The starting design is a nanobody that rests two of its loops, CDR1 and CDR3, against a largely helical, acidic face of a MafI family immunity protein from Amycolatopsis.

Target sequence: MTEDRATLYASWNRTRRHLAAARADISDQPDVDLSIADDFIQHNELGLAFDCLVEIGDEVNARVAFWRALDEAAREMGLYKEPQSGSARLCLERLAAAE

Starting nanobody: EVQLVESGGGLVQPGGSLRLSCTTSTSVFKYFATGWYRQAPGKQRELVASIKSDGYINYADSMKGRFTISRDNARNTVFLEMNNLTTEDTAVYYCNAFLKLRRYRFGLYWGQGTQVTVSS

Computed backbone of the complex, before any changes:
Amino acid sequence: MTEDRATLYASWNRTRRHLAAARADISDQPDVDLSIADDFIQHNELGLAFDCLVEIGDEVNARVAFWRALDEAAREMGLYKEPQSGSARLCLERLAAAE
Amino acid sequence: EVQLVESGGGLVQPGGSLRLSCTTSTSVFKYFATGWYRQAPGKQRELVASIKSDGYINYADSMKGRFTISRDNARNTVFLEMNNLTTEDTAVYYCNAFLKLRRYRFGLYWGQGTQVTVSS
């Protein structure tokens, strides 16, 4: 294992913490189904988990704290680099609208 | 990162059959819609068949019941059974997969393709 692998694992752990914070912010909302996002996180599909949480947050008009947590995850994963995914772009738009 | 690898292509005589496979690297394949496309020389890529995560199947009209798509989520694999092949079926066959949960499509991925050649 190289030194770069240890750095990667640390980055994944920070990303997981940010995703968990976003999840926690919306977990009290009625009729929110987090099972798919949870499955993605469990299988280290952190990019797919981000995509899933963005869609849920948009559907429920999540609070600014949710979008800030997802913004931190996107920054950690480098999702704002060009070309941006639709989910990354939507996250930025919703954060801007909520602040 | 989701990767898709096609296999099962090759040379077959007219009237023959082939079974294509597309295996994904992700263990969460069950949430993806997936399908087969083909592209013959000088033509645009066209849908052959697709299958959604809920099992809904769509075939292009030109396949006329000769092709069958199926998926095995436990093996992260989608299949295309091709029967009664003709020279018109000669093409590179590609699988794709994407995640569509509700409104938005995420994670559109394509394989590199597998050549099918129908010739006597």
């Amino acid at each position: 294992m190289t030194e770069d692998r240890a750095t990667l694992y640390a980055s994944w752990n920070r990303t997981r913490r940010h995703l968990a914070a976003a999840r926690a912010d919306i977990s009290d909302q009625p009729d929110v189904d987090l099972s798919i996002a949870d499955d993605f996180i469990q299988h280290n599909e952190l990019g797919l988990a981000f995509d899933c949480l963005v869609e849920i947050g948009d559907e429920v008009n999540a609070r600014v704290a949710f979008w800030r947590a997802l913004d931190e995850a996107a920054r950690e994963m480098g999702l704002y680099k060009e070309p941006q995914s639709g989910s990354a772009r939507l996250c930025l738009e919703r954060l801007a609208a909520a602040e | 990162e989701v990767q898709l690898v096609e296999s099962g292509g090759g040379l077959v005589q007219p009237g023959g059959s082939l079974r294509l496979s597309c295996t994904t690297s992700t263990s969460v394949f069950k949430y993806f819609a997936t399908g087969w496309y083909r592209q013959a020389p000088g033509k645009q890529r066209e849908l052959v068949a697709s299958i959604k995560s809920d099992g809904y199947i769509n075939y292009a009209d030109s396949m006329k019941g000769r092709f069958t798509i199926s998926r095995d989520n436990a093996r992260n694999t989608v299949f295309l059974e091709m029967n009664n092949l003709t020279t018109e079926d000669t093409a590179v066959y590609y699988c794709n997969a994407f995640l569509k949960l509700r409104r938005y499509r995420f994670g559109l991925y394509w394989g590199q393709g597998t050549q099918v050649t129908v010739s006597s």

Residues are numbered sequentially along each chain, not by an antibody scheme. All structures and binding changes here are computed, not measured.

In CDR1, Thr26 hydrogen bonds to target Glu45, Val28 lies against target Phe40 and His43, and Phe32 meets target Leu48. Binder Lys30 forms a salt bridge with target Asp39, while binder Tyr31 hydrogen bonds to the same aspartate and also covers target Ile36 and Phe40. In CDR3, Leu99 touches target Phe40 and Leu101 touches target Cys52. Binder Arg102, Arg103 and Tyr104 make backbone hydrogen bonds to target Glu55, and their side chains engage target Glu59, Asp58 and Leu90. Binder Phe106 lies across target Asp51, Glu55 and Ser87.

Trial 1 combines S27G and L108D, and the variant's predicted grip on the target is tighter than before. Binder residue 27 only grazes target His43, as serine or glycine, and binder residue 108 has no lasting contact in either form. Binder Arg102 even loses its backbone hydrogen bond to target Glu55. The contacts do not explain the gain, and neither swap can be credited alone. Both pass into the working design, the best so far and the basis for the next comparison.

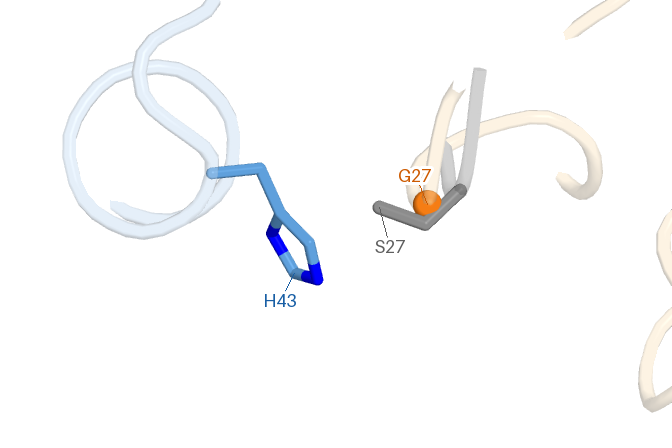
S27G beside target His43, with the old side chain in gray, the new one in orange and the target in blue. Here and below, any dashes link polar atoms that lie close in one sampled model; the text goes by what most predictions agree on, which may be fewer bonds.

Trial 2 makes Y31P, which the model says greatly weakens the interface. The tyrosine lies on target Ile36, Asp39 and Phe40 and hydrogen bonds to the aspartate, whereas the proline variant cannot be placed reliably on the target. Proline offers neither an aromatic ring nor a hydroxyl, and it restricts the backbone, so several causes are plausible.

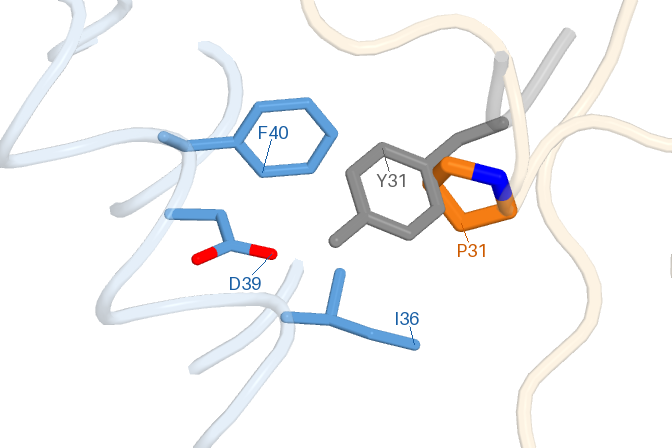
Y31P with target Ile36, Asp39 and Phe40.

Following Y104E in trial 3, the nanobody is predicted to bind more weakly. Glutamate keeps the backbone hydrogen bond to target Glu55, and binder Arg102 regains its own. However, the tyrosine's packing against target Glu55 and Leu90 disappears, along with its hydrogen bond to target Asp58. A negative charge is probably a poor replacement for a broad ring among these carboxylates, and the swap is dropped.

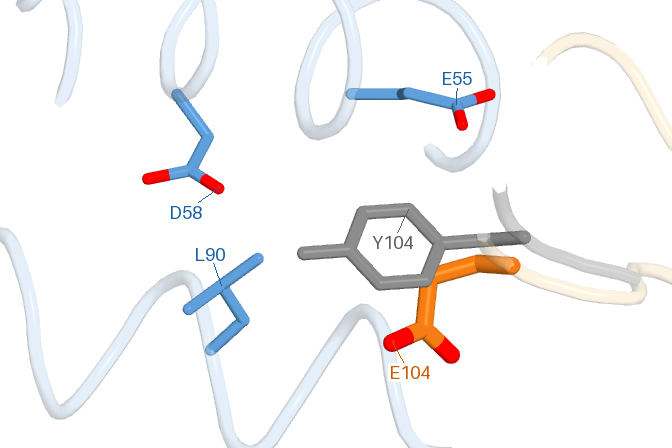
Y104E with target Glu55, Asp58 and Leu90.

Should G27S and R102A be made together, as in trial 4, recognition is expected to deteriorate sharply. The restored serine brushes target His43 just as glycine does. The arginine, though, lies along target Glu55 and Glu59 and forms a salt bridge with the latter, while alanine holds no stable contact. Losing that arginine is the likelier cause, although the serine may share in the cost. Neither swap is kept.

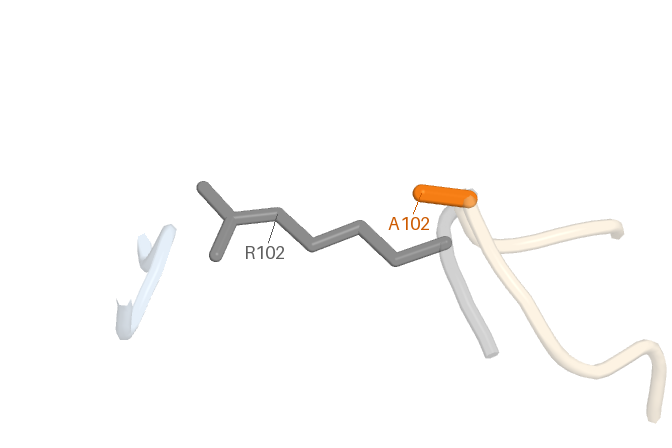
R102A, with the old binder laid onto the new pose and no target residue close enough to be drawn.

Introduced into the working design in trial 5, L99I boosts predicted binding. Leucine reaches only target Phe40, whereas isoleucine reaches both Phe40 and Leu48. Nearby, binder Phe106 trades its contact with target Glu55 for one with Leu48, and binder Tyr104 settles against target Asp58. Leucine and isoleucine are isomers, so the benefit presumably comes from shape: branching closer to the backbone seems to suit this hydrophobic patch. The swap is carried forward.

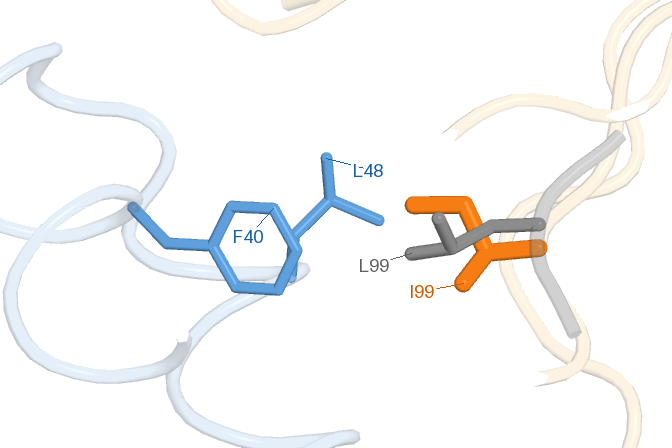
L99I with target Phe40 and Leu48.

Trial 6 pairs G27S with Y31I and gives a large loss in computed affinity. No dependable binding pose emerges, so the new contacts cannot be read. Isoleucine is hydrophobic, but it lacks the flat ring that tyrosine presents to target Ile36 and Phe40 and the hydroxyl it offers to Asp39. That reading agrees with the proline result, though the accompanying serine prevents a clean assignment. The working design is unchanged.

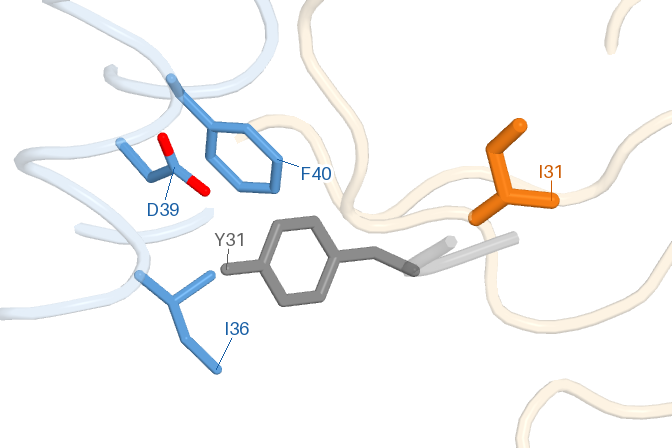
Y31I, with the variant laid onto the earlier design's pose beside target Ile36, Asp39 and Phe40.

Trial 7 applies G27S and R102A again, now with Ile99 in the binder, and the modelled grip is looser than the working design's. Binder residue 27 still only skims target His43. Alanine makes a glancing contact with target Glu55, in place of the arginine's fuller packing there and its salt bridge to target Glu59. The penalty is smaller than in trial 4, but it again suggests that the long, positive side chain is useful. The pair is set aside.

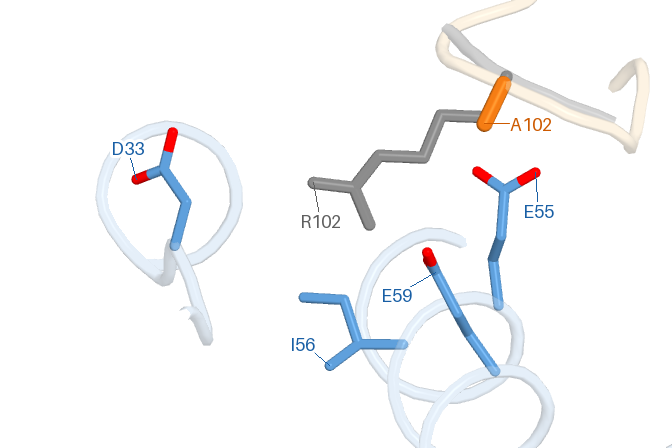
R102A with target Asp33, Glu55, Ile56 and Glu59.

In trial 8, the model says G27H with F106L weakens the interface severely. Histidine makes fuller contact with target His43 than glycine does. The leucine, however, touches only target Asp51, where phenylalanine spans Leu48, Asp51 and Cys52. Elsewhere, binder Phe32 leaves target Leu48, binder Leu101 shifts from target Ile36 to Glu55, and binder Tyr104 loses its backbone hydrogen bond to that glutamate. The phenylalanine ring may help seat both loops, but either swap could drive these shifts, and both are discarded.

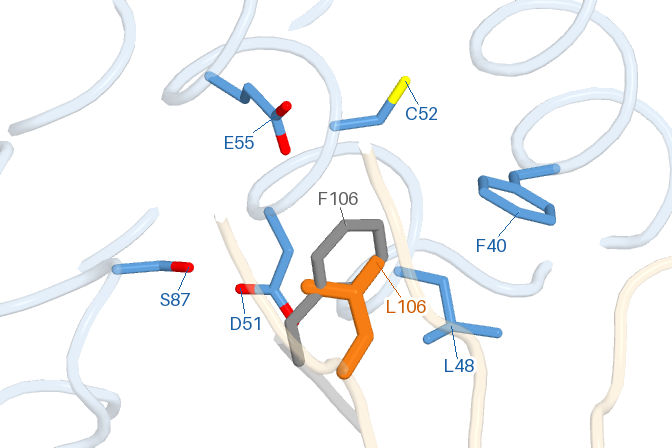
F106L with target Phe40, Leu48, Asp51, Cys52, Glu55 and Ser87.

After T26Y and G27H in trial 9, the binder is predicted to hold the target much more weakly. The new tyrosine leans on target Glu45 and the histidine on target His43, but the threonine's hydrogen bond to Glu45 is gone. Binder Phe32 also loses its packing with target Leu48, as does binder Tyr104 with target Asp58. Two bulky rings here may displace the binder enough to outweigh the contact they add. Neither is retained.

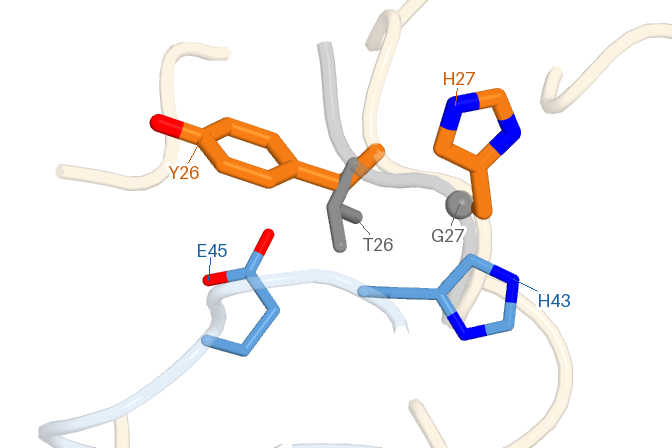
G27H and T26Y with target His43 and Glu45.

With Y104F and Y109L made in trial 10, recognition of the target is expected to improve. Phenylalanine gives up the tyrosine's hydrogen bond and packing with target Asp58. It keeps the contacts with target Glu55 and Leu90 and adds Gly86 and Ser87, so a ring without the hydroxyl may be free to find a better seat. At binder position 109, a faint touch on target Leu48 disappears, and binder Arg103 comes near the like charge of target Arg94. The gain belongs to the two swaps jointly, and both enter the working design.

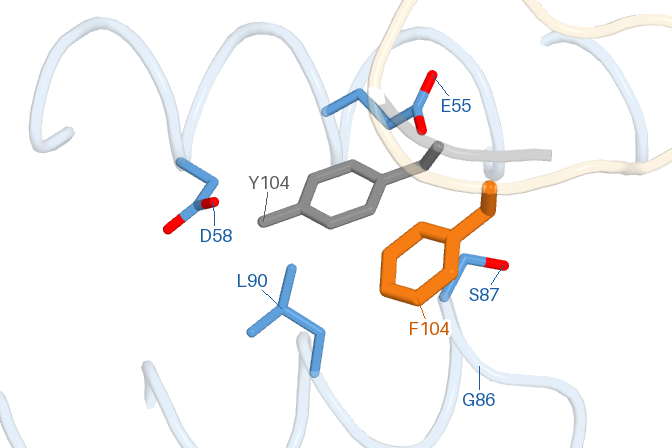
Y104F with target Glu55, Asp58, Gly86, Ser87 and Leu90.

Placed in this working design in trial 11, R102Y impairs modelled binding. Tyrosine lies against target Glu55, Ile56 and Glu59 and makes a backbone hydrogen bond to Glu55, but it cannot replace the arginine's salt bridge to Glu59. Binder Phe104 also slips off target Gly86 and Ser87, and binder Leu101 moves from target Ile36 to Cys52. Complementary charge appears to be worth more here than extra local packing, and the arginine stays.

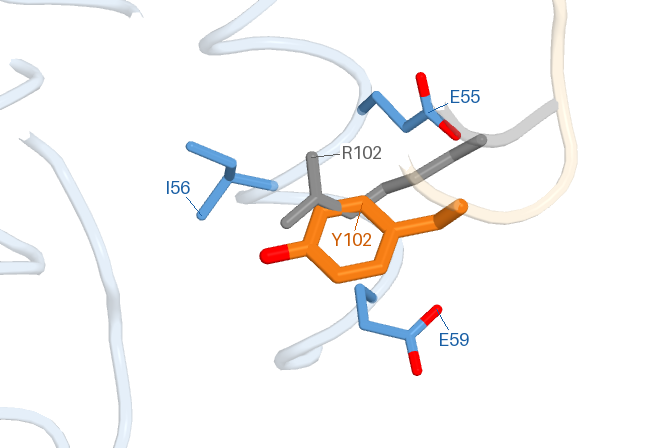
R102Y with target Glu55, Ile56 and Glu59.

The variant in trial 12, R102E with F104Y, shows a loss in predicted affinity. Glutamate gains a backbone hydrogen bond to target Glu55 but puts a negative charge beside target Glu59, where the arginine forms a salt bridge. The restored tyrosine recovers its hydrogen bond to target Asp58, while losing target Gly86, Ser87 and its own backbone bond to Glu55. Binder Arg103 is no longer close to target Arg94. Repulsion between the glutamates is a reasonable explanation, though it is not isolated, and neither swap is adopted.

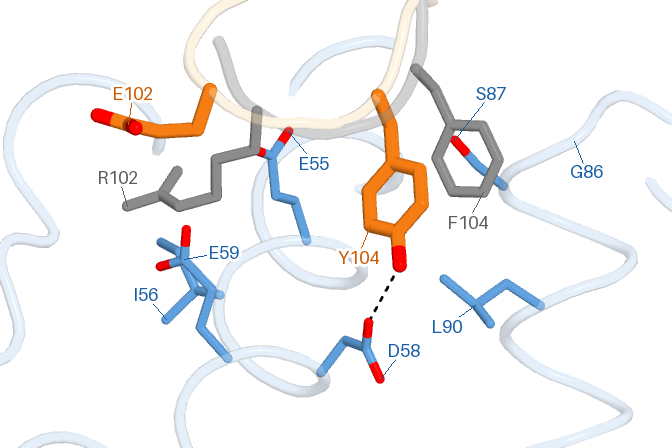
F104Y and R102E with target Glu55, Ile56, Asp58, Glu59, Gly86, Ser87 and Leu90.

Trial 13 makes the reversal I99L, and the computed grip is far looser than before. Leucine keeps target Phe40 but loses Leu48, and a new contact between binder Leu101 and target Cys52 evidently does not compensate. This mirrors trial 5 and supports the inference that bridging the two hydrophobic residues matters. Isoleucine remains.

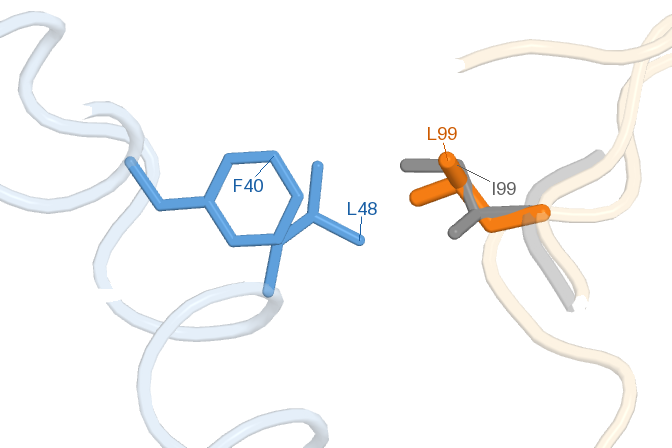
I99L with target Phe40 and Leu48.

Trial 14 tests Y31F, which according to the model weakens the interface greatly. Only the hydroxyl is removed, yet the variant has no trustworthy pose on the target. Phenylalanine could in principle still cover target Ile36 and Phe40, so the tyrosine's hydrogen bond to target Asp39 is probably the important loss. Proline and isoleucine side chains cannot supply it either. The tyrosine is kept.

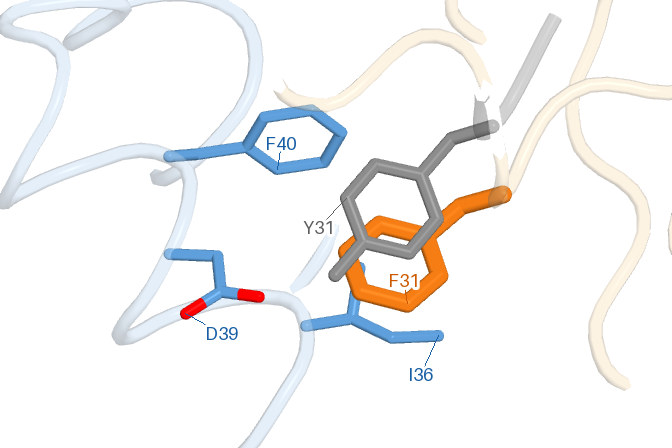
Y31F with target Ile36, Asp39 and Phe40.

Following I99V in trial 15, predicted binding is weaker. Valine branches like isoleucine but is one carbon shorter, and it maintains contact with neither target Phe40 nor Leu48. Binder Leu101 again picks up target Cys52. Taken with the leucine results, this suggests that the site needs reach as well as early branching, and the working design keeps isoleucine.

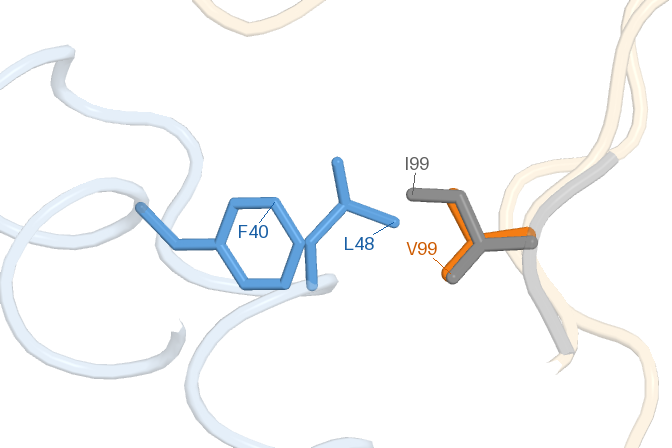
I99V with target Phe40 and Leu48.

If F32W and F106H are made, as in trial 16, recognition is predicted to deteriorate steeply. Tryptophan presses on target Leu48, which binder Phe32 now only brushes. Histidine stays against target Asp51 and hydrogen bonds to it and to Glu55, but gives up the phenylalanine's contact with Leu48. Binder Val28 gains target Asp39, while binder Leu101 loses target Ile36. The new hydrogen bonds may not repay the cost of taking polar groups out of water, or the tryptophan may be too bulky. The trial cannot separate these possibilities, and both swaps are rejected.

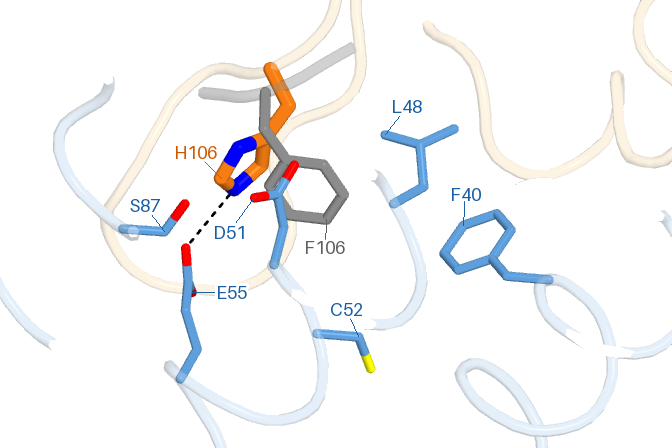
F106H with target Phe40, Leu48, Asp51, Cys52, Glu55 and Ser87.

The best design overall is the one from trial 10, carrying S27G, L99I, Y104F, L108D and Y109L. Its interface is modelled with confidence, and it is predicted to bind far better than the starting nanobody.

Final sequence: EVQLVESGGGLVQPGGSLRLSCTTSTGVFKYFATGWYRQAPGKQRELVASIKSDGYINYADSMKGRFTISRDNARNTVFLEMNNLTTEDTAVYYCNAFIKLRRFRFGDLWGQGTQVTVSS

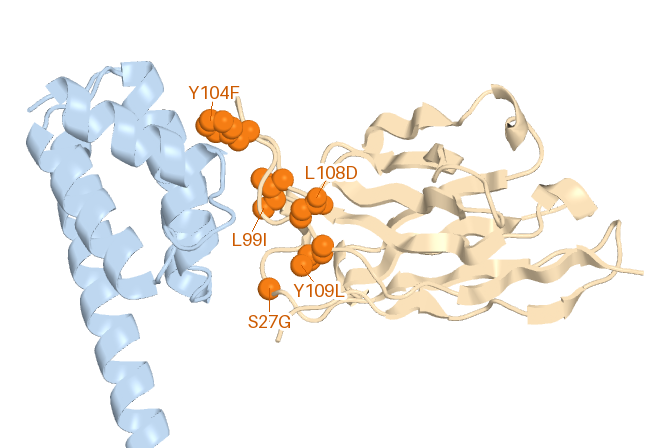
The whole final complex, with the target in pale blue, the binder in pale orange and the side chains that differ from the start as orange spheres.

The predictions favor a binder that covers the target's hydrophobic Ile36, Phe40 and Leu48 while meeting the surrounding carboxylates with hydrogen bonds and positive charge. Single swaps give the firmest guidance: tyrosine at binder position 31 for target Asp39, isoleucine at 99 to span target Phe40 and Leu48, and arginine at 102 opposite target Glu59. They also favor an aromatic ring over glutamate at binder position 104. Paired swaps point less firmly to phenylalanine at binder positions 104 and 106, and to the small Thr26 and Gly27. The salt bridges from binder Lys30 and Arg103 to target Asp39 and Asp58 persist, although no trial tests them.

The predictions discourage acidic side chains facing the target's Glu55 to Glu59 stretch, added bulk in CDR1, and any replacement of binder Tyr31 that sacrifices its hydroxyl. On this surface, a new contact is seldom expected to make up for a lost salt bridge or a poorer fit to the hydrophobic patch.